Designing a nanobody against an Okeania O-methyltransferase dimerisation domain

The target is a protein from Okeania annotated as containing a plant O-methyltransferase dimerisation domain, and the sequence here may be just one domain of it.

Target sequence: MPSPTTLLEAIRGYRISQCIYIAAKLGIADLLKDGEQHSDALASATNTNKDAIYRLLRALASVGIFAETQPHYFQLTPLAAYLQSDVPNCSIKLIQSVT

The binder is a nanobody of 119 residues, numbered sequentially along the chain rather than by an antibody scheme.

Starting sequence: QVQLVESGGGLVQAGGSLRLSCTASGRTSSISSMAWFRQAPGKEREFLATVMWSNGKAYYMDSVKGRFTISRDKGKNTVYLQMDSLKPEDTAVYYCTAPMRGYPGGTYWGQGTQVTVSS

A model of the two together, with the target as the first chain:
Amino acid sequence: MPSPTTLLEAIRGYRISQCIYIAAKLGIADLLKDGEQHSDALASATNTNKDAIYRLLRALASVGIFAETQPHYFQLTPLAAYLQSDVPNCSIKLIQSVT
Amino acid sequence: QVQLVESGGGLVQAGGSLRLSCTASGRTSSISSMAWFRQAPGKEREFLATVMWSNGKAYYMDSVKGRFTISRDKGKNTVYLQMDSLKPEDTAVYYCTAPMRGYPGGTYWGQGTQVTVSS
Repeated sequence: MPSPTTLLEAIRGYRISQCIYIAAKLGIADLLKDGEQHSDALASATNTNKDAIYRLLRALASVGIFAETQPHYFQLTPLAAYLQSDVPNCSIKLIQSVT
Repeated sequence: QVQLVESGGGLVQAGGSLRLSCTASGRTSSISSMAWFRQAPGKEREFLATVMWSNGKAYYMDSVKGRFTISRDKGKNTVYLQMDSLKPEDTAVYYCTAPMRGYPGGTYWGQGTQVTVSS
């Protein structure tokens, strides 16, 4: 039987995977590929609610895909940007491909 | 380093139009997008619109969609904000911005240009 901690980790992993899927469907990685953007700009570009997009961006920042460099400013992390540029089949390319 | 200089602000009657310009200088080959923000007295800076440098795609906040148009001229390293149907609520200092490359990132800001809309 998995421990309560292992079950909670599996539930959290599912929710993060949902956030990755949504971000990929919205094309957020393309919008961030060349530098930081304000979350309101991302909401406008994706035609989404600005509070919902901010929560999504914060969730993906918690796992290192994005970074909140200042309040409401997000960019790809160096690792995520490096993997997108130099390594096929990275997590960023998976996000971009789910459209 | 990139320097941004706004121009075209001024006093205008409600219902009028203004066109703001922002010219970038310095290491402009790194510019990937440019944006407009504004700040009214006693309020926080507010995002208005952005334009992507490579393809010219533009995105707008709902509060200005249909009234404001952002565009760019790559040959002049210039972004524009055409503001139509101006309201007194549009009175603010208008700033153009461009993202810095690198990590941690940042944002270049112009000095701002004042727009005043009288009723």

The site centres on a target loop running from Asp34 to His38. Helical residues, including Leu31, Asp40, Ala41, Ser44, Ala45 and Pro78, lie around it, along with the strand residues Tyr73 and Gln75. All structures and binding changes here come from a computational model, and none is measured. Each candidate is compared with the parent, the best design up to that point.

1. What is the binding outcome of proline in place of Gly106? This glycine, in the binder's CDR3 loop, only grazes target Glu36. Prediction: a large reduction. The model finds no reliable pose. Proline restricts the backbone and removes its amide hydrogen, so the loop may need a shape that glycine allows and proline does not.

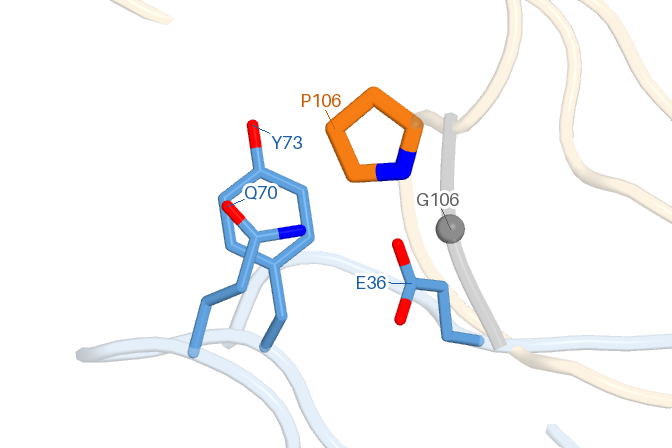
Proline in place of Gly106, laid onto the parent's pose near target Glu36, Gln70 and Tyr73, with the old residue gray, the new one orange and target residues blue. Dashes in these pictures mark polar contacts in a single prediction; a bond that most other predictions lack is treated as absent in the text.

2. With threonine in place of Arg101, would the complex be more or less stable? The CDR3 arginine forms a salt bridge with target Asp34. Prediction: less stable. The binder's placement becomes uncertain. Threonine is short, branched and neutral, and probably suits this acidic neighbourhood less well than a long, positive side chain.

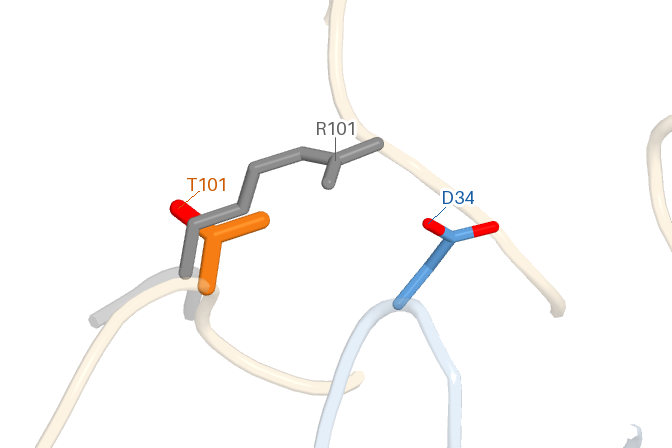
Threonine in place of Arg101, beside target Asp34.

3. Is isoleucine in place of Pro99 expected to enhance or reduce affinity? The CDR3 proline rests against target Gly35. Prediction: a sharp reduction. No dependable complex emerges. Isoleucine may be too bulky for a position so near the target's backbone.

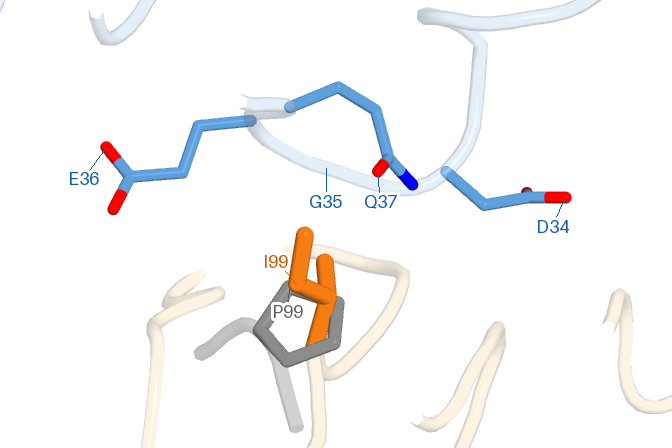
Isoleucine in place of Pro99, laid onto the parent's pose near target Asp34, Gly35, Glu36 and Gln37.

4. Could arginine in place of Met52, glutamate in place of Pro99 and serine in place of Gly105 together give a tighter hold? Met52, in CDR2, brushes target Leu31. In CDR3, Pro99 lies against target Gly35 and the Gly105 backbone hydrogen-bonds to target Gln75. Prediction: no, a far looser hold. The pose is unresolved. Glutamate could be repelled by the target's acidic loop, but three simultaneous mutations leave the cause open.

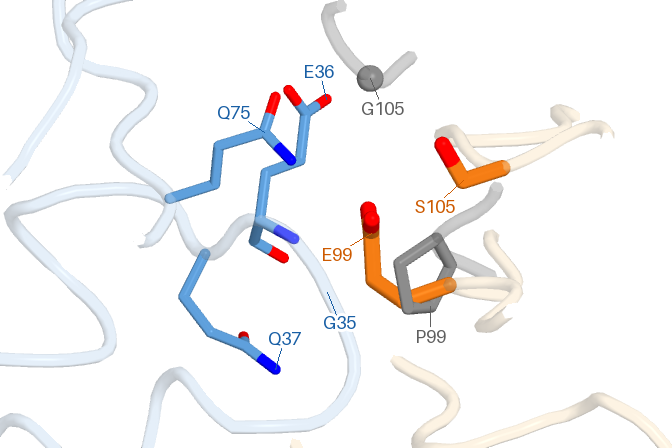
Glutamate at 99 and serine at 105, laid onto the parent's pose near target Gly35, Glu36, Gln37 and Gln75.

5. What happens to binding with histidine in place of Gly105 alone? This is the glycine whose backbone bonds to target Gln75. Prediction: a large reduction. The model cannot place the binder with confidence. Where the backbone makes the contact, there may be little room for a side chain, or the loop may depend on glycine's flexibility.

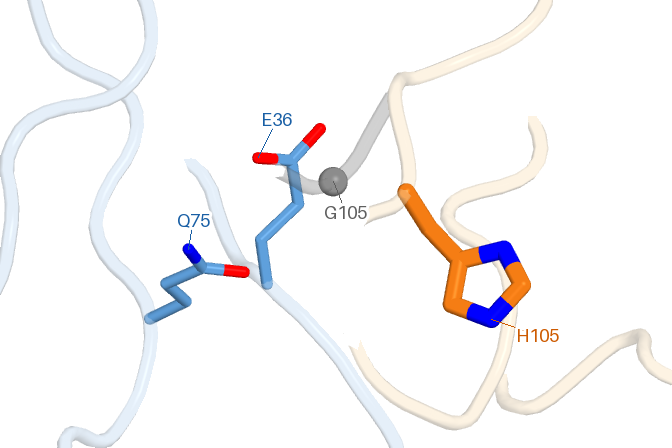
Histidine in place of Gly105, near target Glu36 and Gln75.

6. Would tryptophan in place of Tyr59, aspartate in place of Gly102 and isoleucine in place of Tyr103 make the complex more or less stable? Tyr59, in CDR2, lies on target Ser44 and Ala45. In CDR3, the Gly102 backbone bonds to target Gln75, and Tyr103 covers target Gln75 and Pro78. Prediction: less stable. There is no trustworthy pose to inspect. Extra bulk, a new negative charge and a lost aromatic ring are all possible causes.

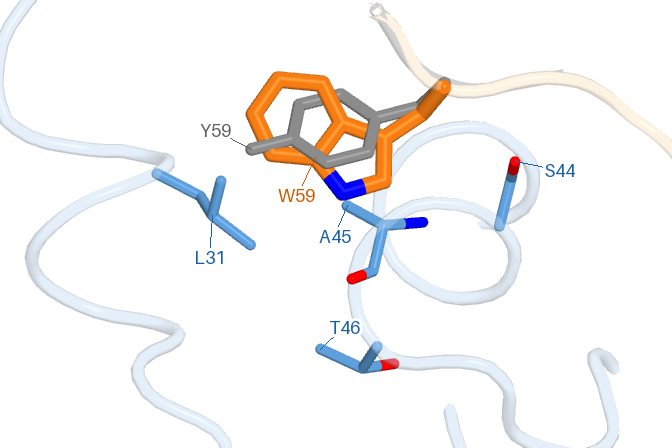
Tryptophan in place of Tyr59, laid onto the parent's pose near target Leu31, Ser44, Ala45 and Thr46.

7. Should valine in place of Pro99 raise or lower affinity? Again, the proline sits against target Gly35. Prediction: neither, and the parent stays. Valine settles against target Glu36, while the binder loses the Arg101 salt bridge to Asp34 and the Gly102 bond to Gln75. Valine is one carbon smaller than isoleucine, which suggests that space here is limited but proline itself is dispensable. The contacts do not fully explain why the losses cost so little.

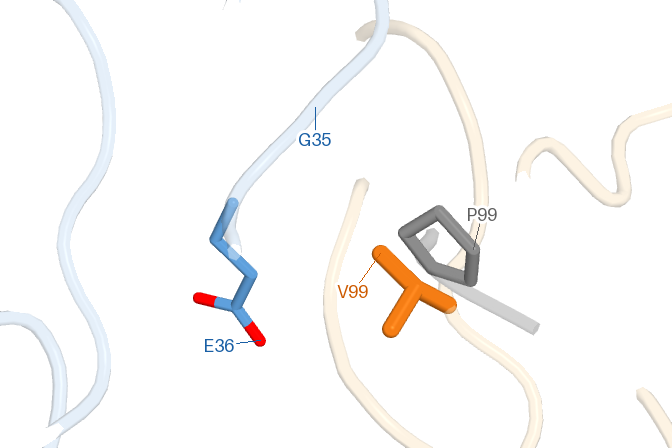
Valine in place of Pro99, near target Gly35 and Glu36.

8. Could alanine in place of Ser33 tighten the binder's grip? This CDR1 serine hydrogen-bonds to target Gln37. Prediction: no, a much looser grip. No convincing pose remains. Alanine is serine without its hydroxyl, so this small, well-placed polar group probably helps anchor the binder.

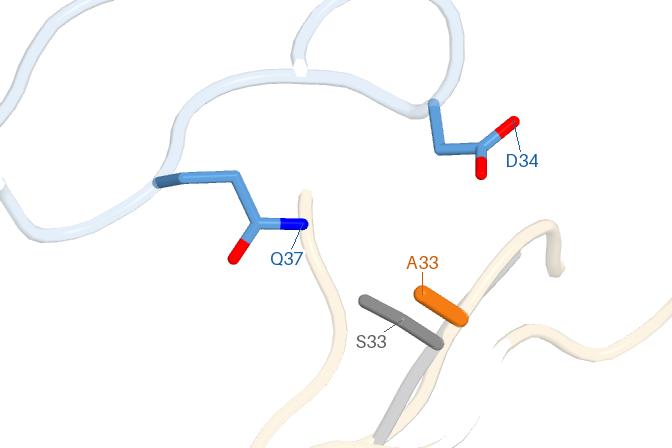
Alanine in place of Ser33, near target Asp34 and Gln37.

9. What is the binding outcome of leucine in place of Tyr103? The tyrosine lies across target Gln75 and Pro78. Prediction: a reduction. The docking is uncertain. Leucine keeps the hydrophobic character, so that property alone seems insufficient, and shape or reach may also matter.

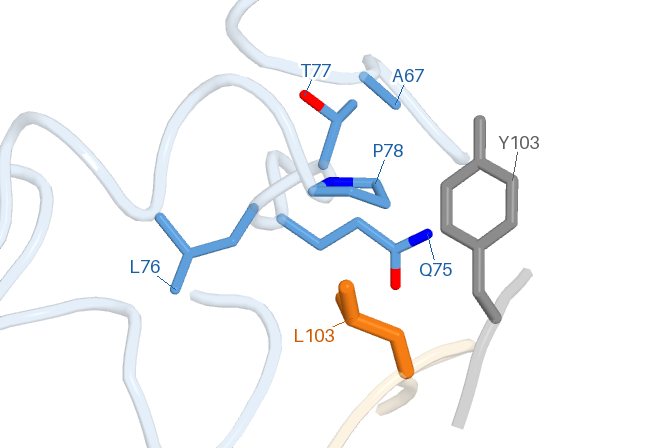
Leucine in place of Tyr103, near target Ala67, Gln75, Leu76, Thr77 and Pro78.

10. If CDR3 took leucine in place of Arg101, alanine in place of Gly102 and aspartate in place of Tyr103, would the complex gain or lose stability? The original residues supply the salt bridge to target Asp34, a backbone bond to Gln75, and packing against Gln75 and Pro78. Prediction: it loses a great deal. The model settles on no clear arrangement. The loop gives up a positive charge and gains a negative one, plausibly a poor trade near an acidic surface, though no single mutation can be blamed.

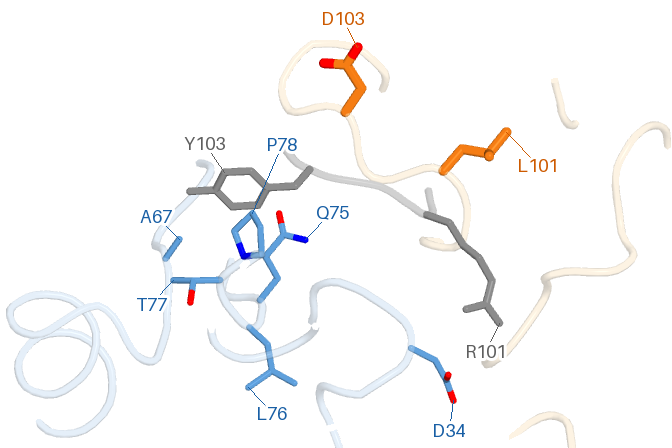
Leucine at 101 and aspartate at 103, laid onto the parent's pose near target Asp34, Ala67 and Gln75 to Pro78.

11. Are aspartate in place of Ser32 and histidine in place of Gly106 expected to enhance or reduce affinity? Ser32, in CDR1, rests on target Asp34 and hydrogen-bonds to its backbone, while Gly106 skims target Glu36. Prediction: a steep reduction. The pose is again in doubt. One aspartate facing another should repel, and histidine may strain CDR3, but the two effects cannot be separated.

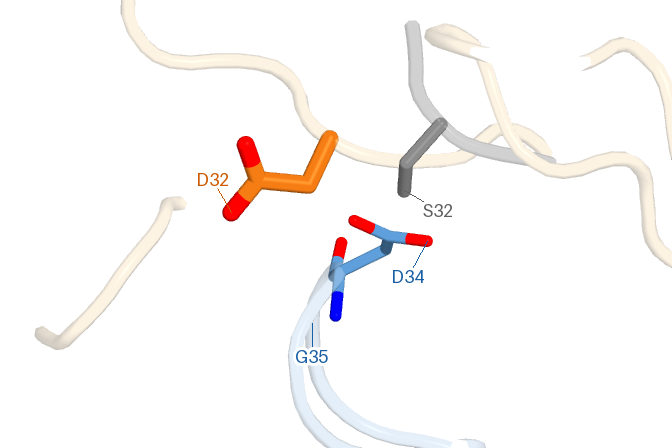
Aspartate in place of Ser32, near target Asp34 and Gly35.

12. Could glutamate in place of Tyr103 give a tighter hold? The ring being replaced contacts target Gln75 and Pro78. Prediction: no, a looser hold. No reliable structure results. A carboxylate prefers water and is probably a poor partner for the nonpolar ring of Pro78.

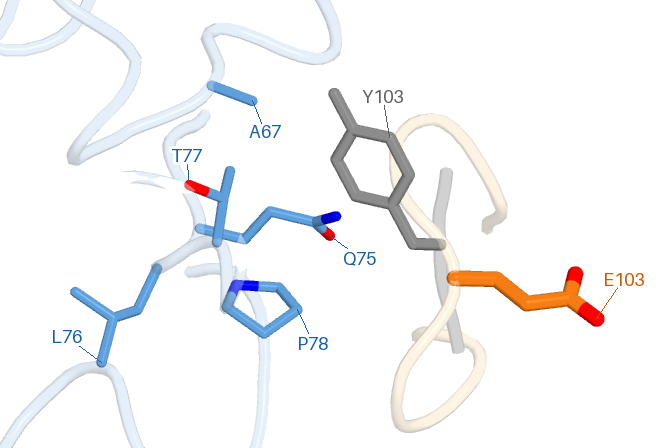
Glutamate in place of Tyr103, near target Ala67, Gln75, Leu76, Thr77 and Pro78.

13. How does binding respond to asparagine in place of Tyr59 and lysine in place of Arg101? The tyrosine sits on target Ser44 and Ala45, and the arginine pairs with target Asp34. Prediction: an improvement, and this candidate becomes the parent. Asn59 keeps both helix contacts with a smaller side chain. Lys101 stays positive but only grazes Asp34, and the backbone bond from binder Tyr60 to target Ser44 disappears. These contacts do not explain the gain, though they suggest that the salt bridge from position 101 is not essential.

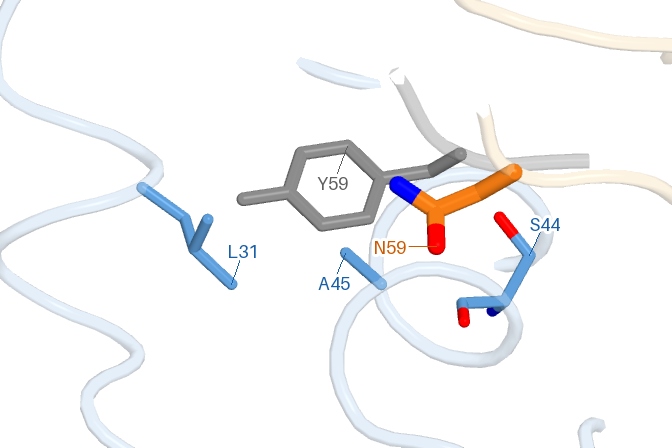
Asparagine in place of Tyr59, near target Leu31, Ser44 and Ala45.

14. With arginine in place of Met52, would the complex be more or less stable? In this parent the CDR2 methionine has no lasting contact with the target. Prediction: more stable, and the mutation is carried forward. Arg52 lightly touches target Asp30 and Leu31. Such faint contact explains little, but a positive charge plausibly suits the nearby Asp30 and Asp34. Arginine also appeared in candidate 4, with two other mutations and a different parent, which shows how little a group's result says about one member.

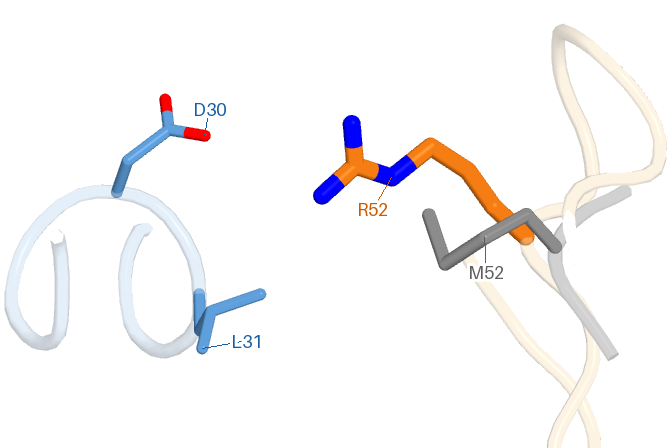
Arginine in place of Met52, near target Asp30 and Leu31.

15. Should alanine in place of Arg52 and histidine in place of Gly106 raise or lower affinity? The arginine brushes target Asp30 and Leu31, and the glycine brushes target Glu36. Prediction: they lower it greatly. The model gives no confident placement. Losing the helpful arginine is one likely cause and replacing the glycine is another, with their shares unknown.

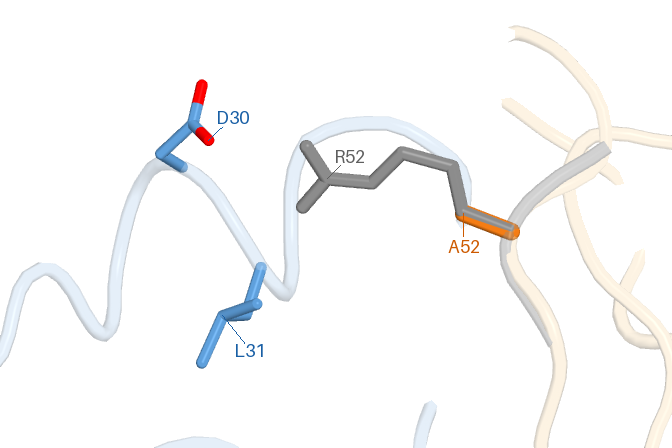
Alanine in place of Arg52, laid onto the parent's pose near target Asp30 and Leu31.

16. Could asparagine in place of Pro99, methionine in place of Tyr103 and asparagine in place of Pro104 tighten the hold? In this parent's CDR3, Pro99 meets target Gly35, Tyr103 spreads over Ala67, Gln75, Thr77 and Pro78, and Pro104 just reaches Gln75. Prediction: yes, a tighter hold, giving a new parent. Asn99 lightly contacts target Glu36, Gln37 and Tyr73, and Met103 rests on Pro78. Asn104 bonds to Gln75 through both backbone and side chain, as the bonds from Gly102 and Gly105 to that residue vanish. Gly102 now pairs backbone to backbone with target Asp34, Arg52 bonds to the backbone of target Leu31, and binder Thr50 meets target Ala41. Removing two prolines may let the loop reseat itself, but the credit belongs to the three mutations jointly.

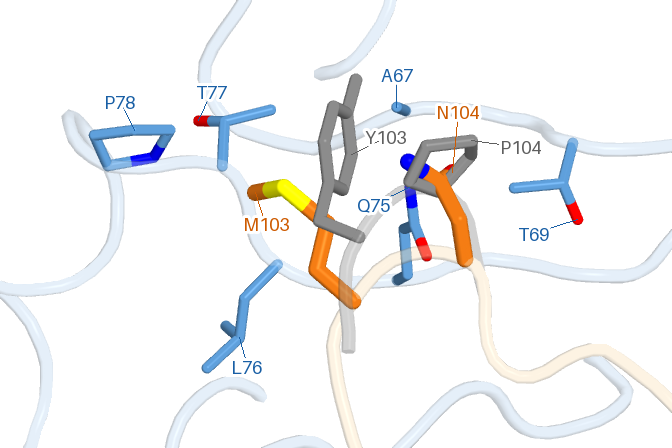
Methionine at 103 and asparagine at 104, near target Ala67, Thr69 and Gln75 to Pro78.

17. What is the binding outcome of tyrosine in place of Ser33, glycine in place of Lys101 and histidine in place of Gly106? Ser33 hydrogen-bonds to target Gln37, while Lys101 and Gly106 skim target Asp34 and Glu36 respectively. Prediction: a large reduction. Tyr33 leans on Gln37 and bonds to the Glu36 backbone, Gly101 grazes Asp34 and Gly35, and His106 grazes Glu36. Binder Ser32 and Asn99 gain bonds to the backbones of target Asp34 and Glu36. However, the Gly102 pairing with Asp34, the Asn104 backbone bond to Gln75 and the Thr50 contact with Ala41 all go. The new bonds apparently cannot make up for this rearrangement, whichever mutation drives it.

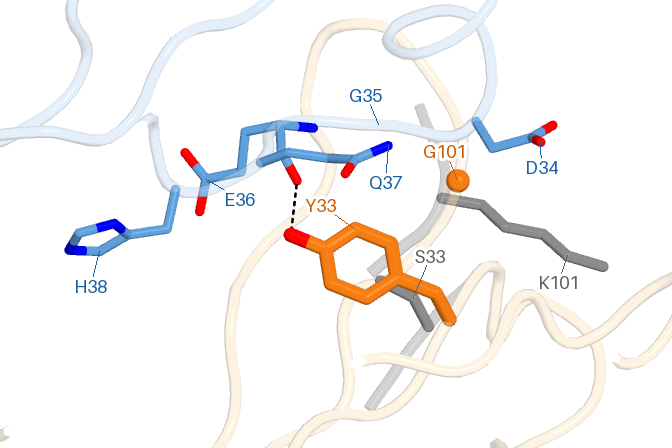
Tyrosine at 33 and glycine at 101, near target Asp34, Gly35, Glu36, Gln37 and His38.

18. Would serine in place of Met103 and arginine in place of Thr107 make the complex more or less stable? Met103 rests on target Pro78. Thr107, also in CDR3, bonds to target Glu36 through backbone and side chain and lies against Tyr73. Prediction: far less stable. No credible pose is found. Arginine might seem a natural partner for Glu36, yet it may not fit where threonine does, and serine offers Pro78 little nonpolar surface. Either could account for the loss.

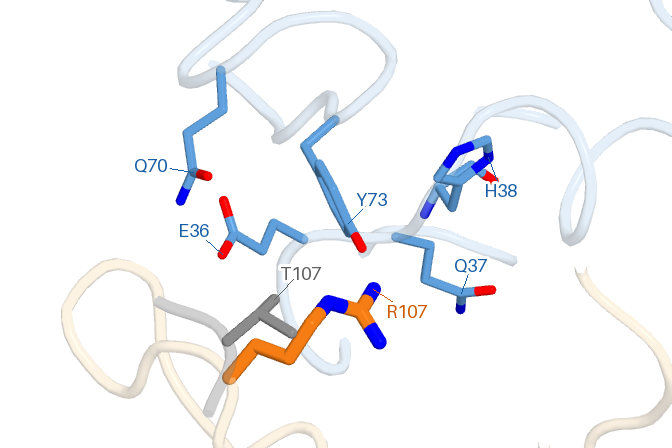
Arginine in place of Thr107, near target Glu36, Gln37, His38, Gln70 and Tyr73.

The best design overall is candidate 16, which also inherits the mutations of candidates 13 and 14. It differs from the start at Arg52, Asn59, Asn99, Lys101, Met103 and Asn104. Its predicted binding is far better than that of the starting design, and its interface is modelled with confidence.

Final sequence: QVQLVESGGGLVQAGGSLRLSCTASGRTSSISSMAWFRQAPGKEREFLATVRWSNGKANYMDSVKGRFTISRDKGKNTVYLQMDSLKPEDTAVYYCTANMKGMNGGTYWGQGTQVTVSS

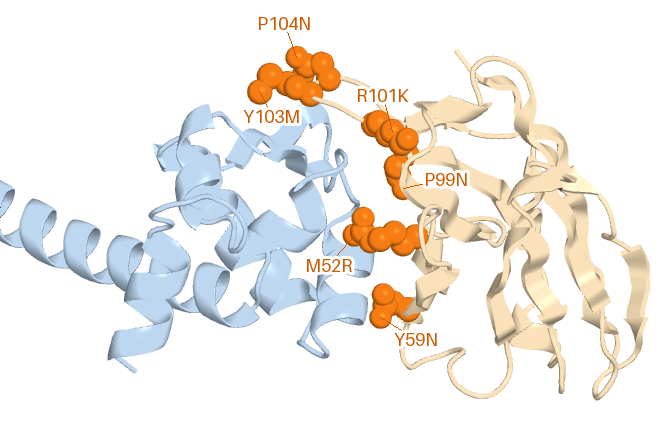
The whole final complex, with the target pale blue, the binder pale orange and the side chains that differ from the start as orange spheres.

What does this target want from a binder? Along its acidic loop, the predictions favor positive charge and compact hydrogen-bonding groups. In the final model, binder Arg52 forms a salt bridge with target Asp34 and bonds to the Leu31 backbone. Binder Ser32 and Gly102 also meet Asp34, Ser33 bonds to target Gln37, and Thr107 holds target Glu36 and Tyr73. Arg52 and Ser33 have the clearest support, because each is tested by a single mutation.

Around that loop, the favored design uses a polar Asn104 against target Gln75 and a flexible, nonpolar Met103 against Pro78, although their benefit is seen only in combination. On the target helix, a small Asn59 suffices for Ser44 and Ala45, and Thr50 meets Ala41. The framework residues Phe37 and Phe47, never varied, cover target His38, Asp40 and Ala41.

The predictions also favor keeping glycine at binder positions 105 and 106, a long positive side chain at 101 and a compact residue at 99. They argue against removing the Ser33 hydroxyl, against leucine or glutamate at 103, and more tentatively against acidic residues facing the target loop, since those are only tested alongside other mutations.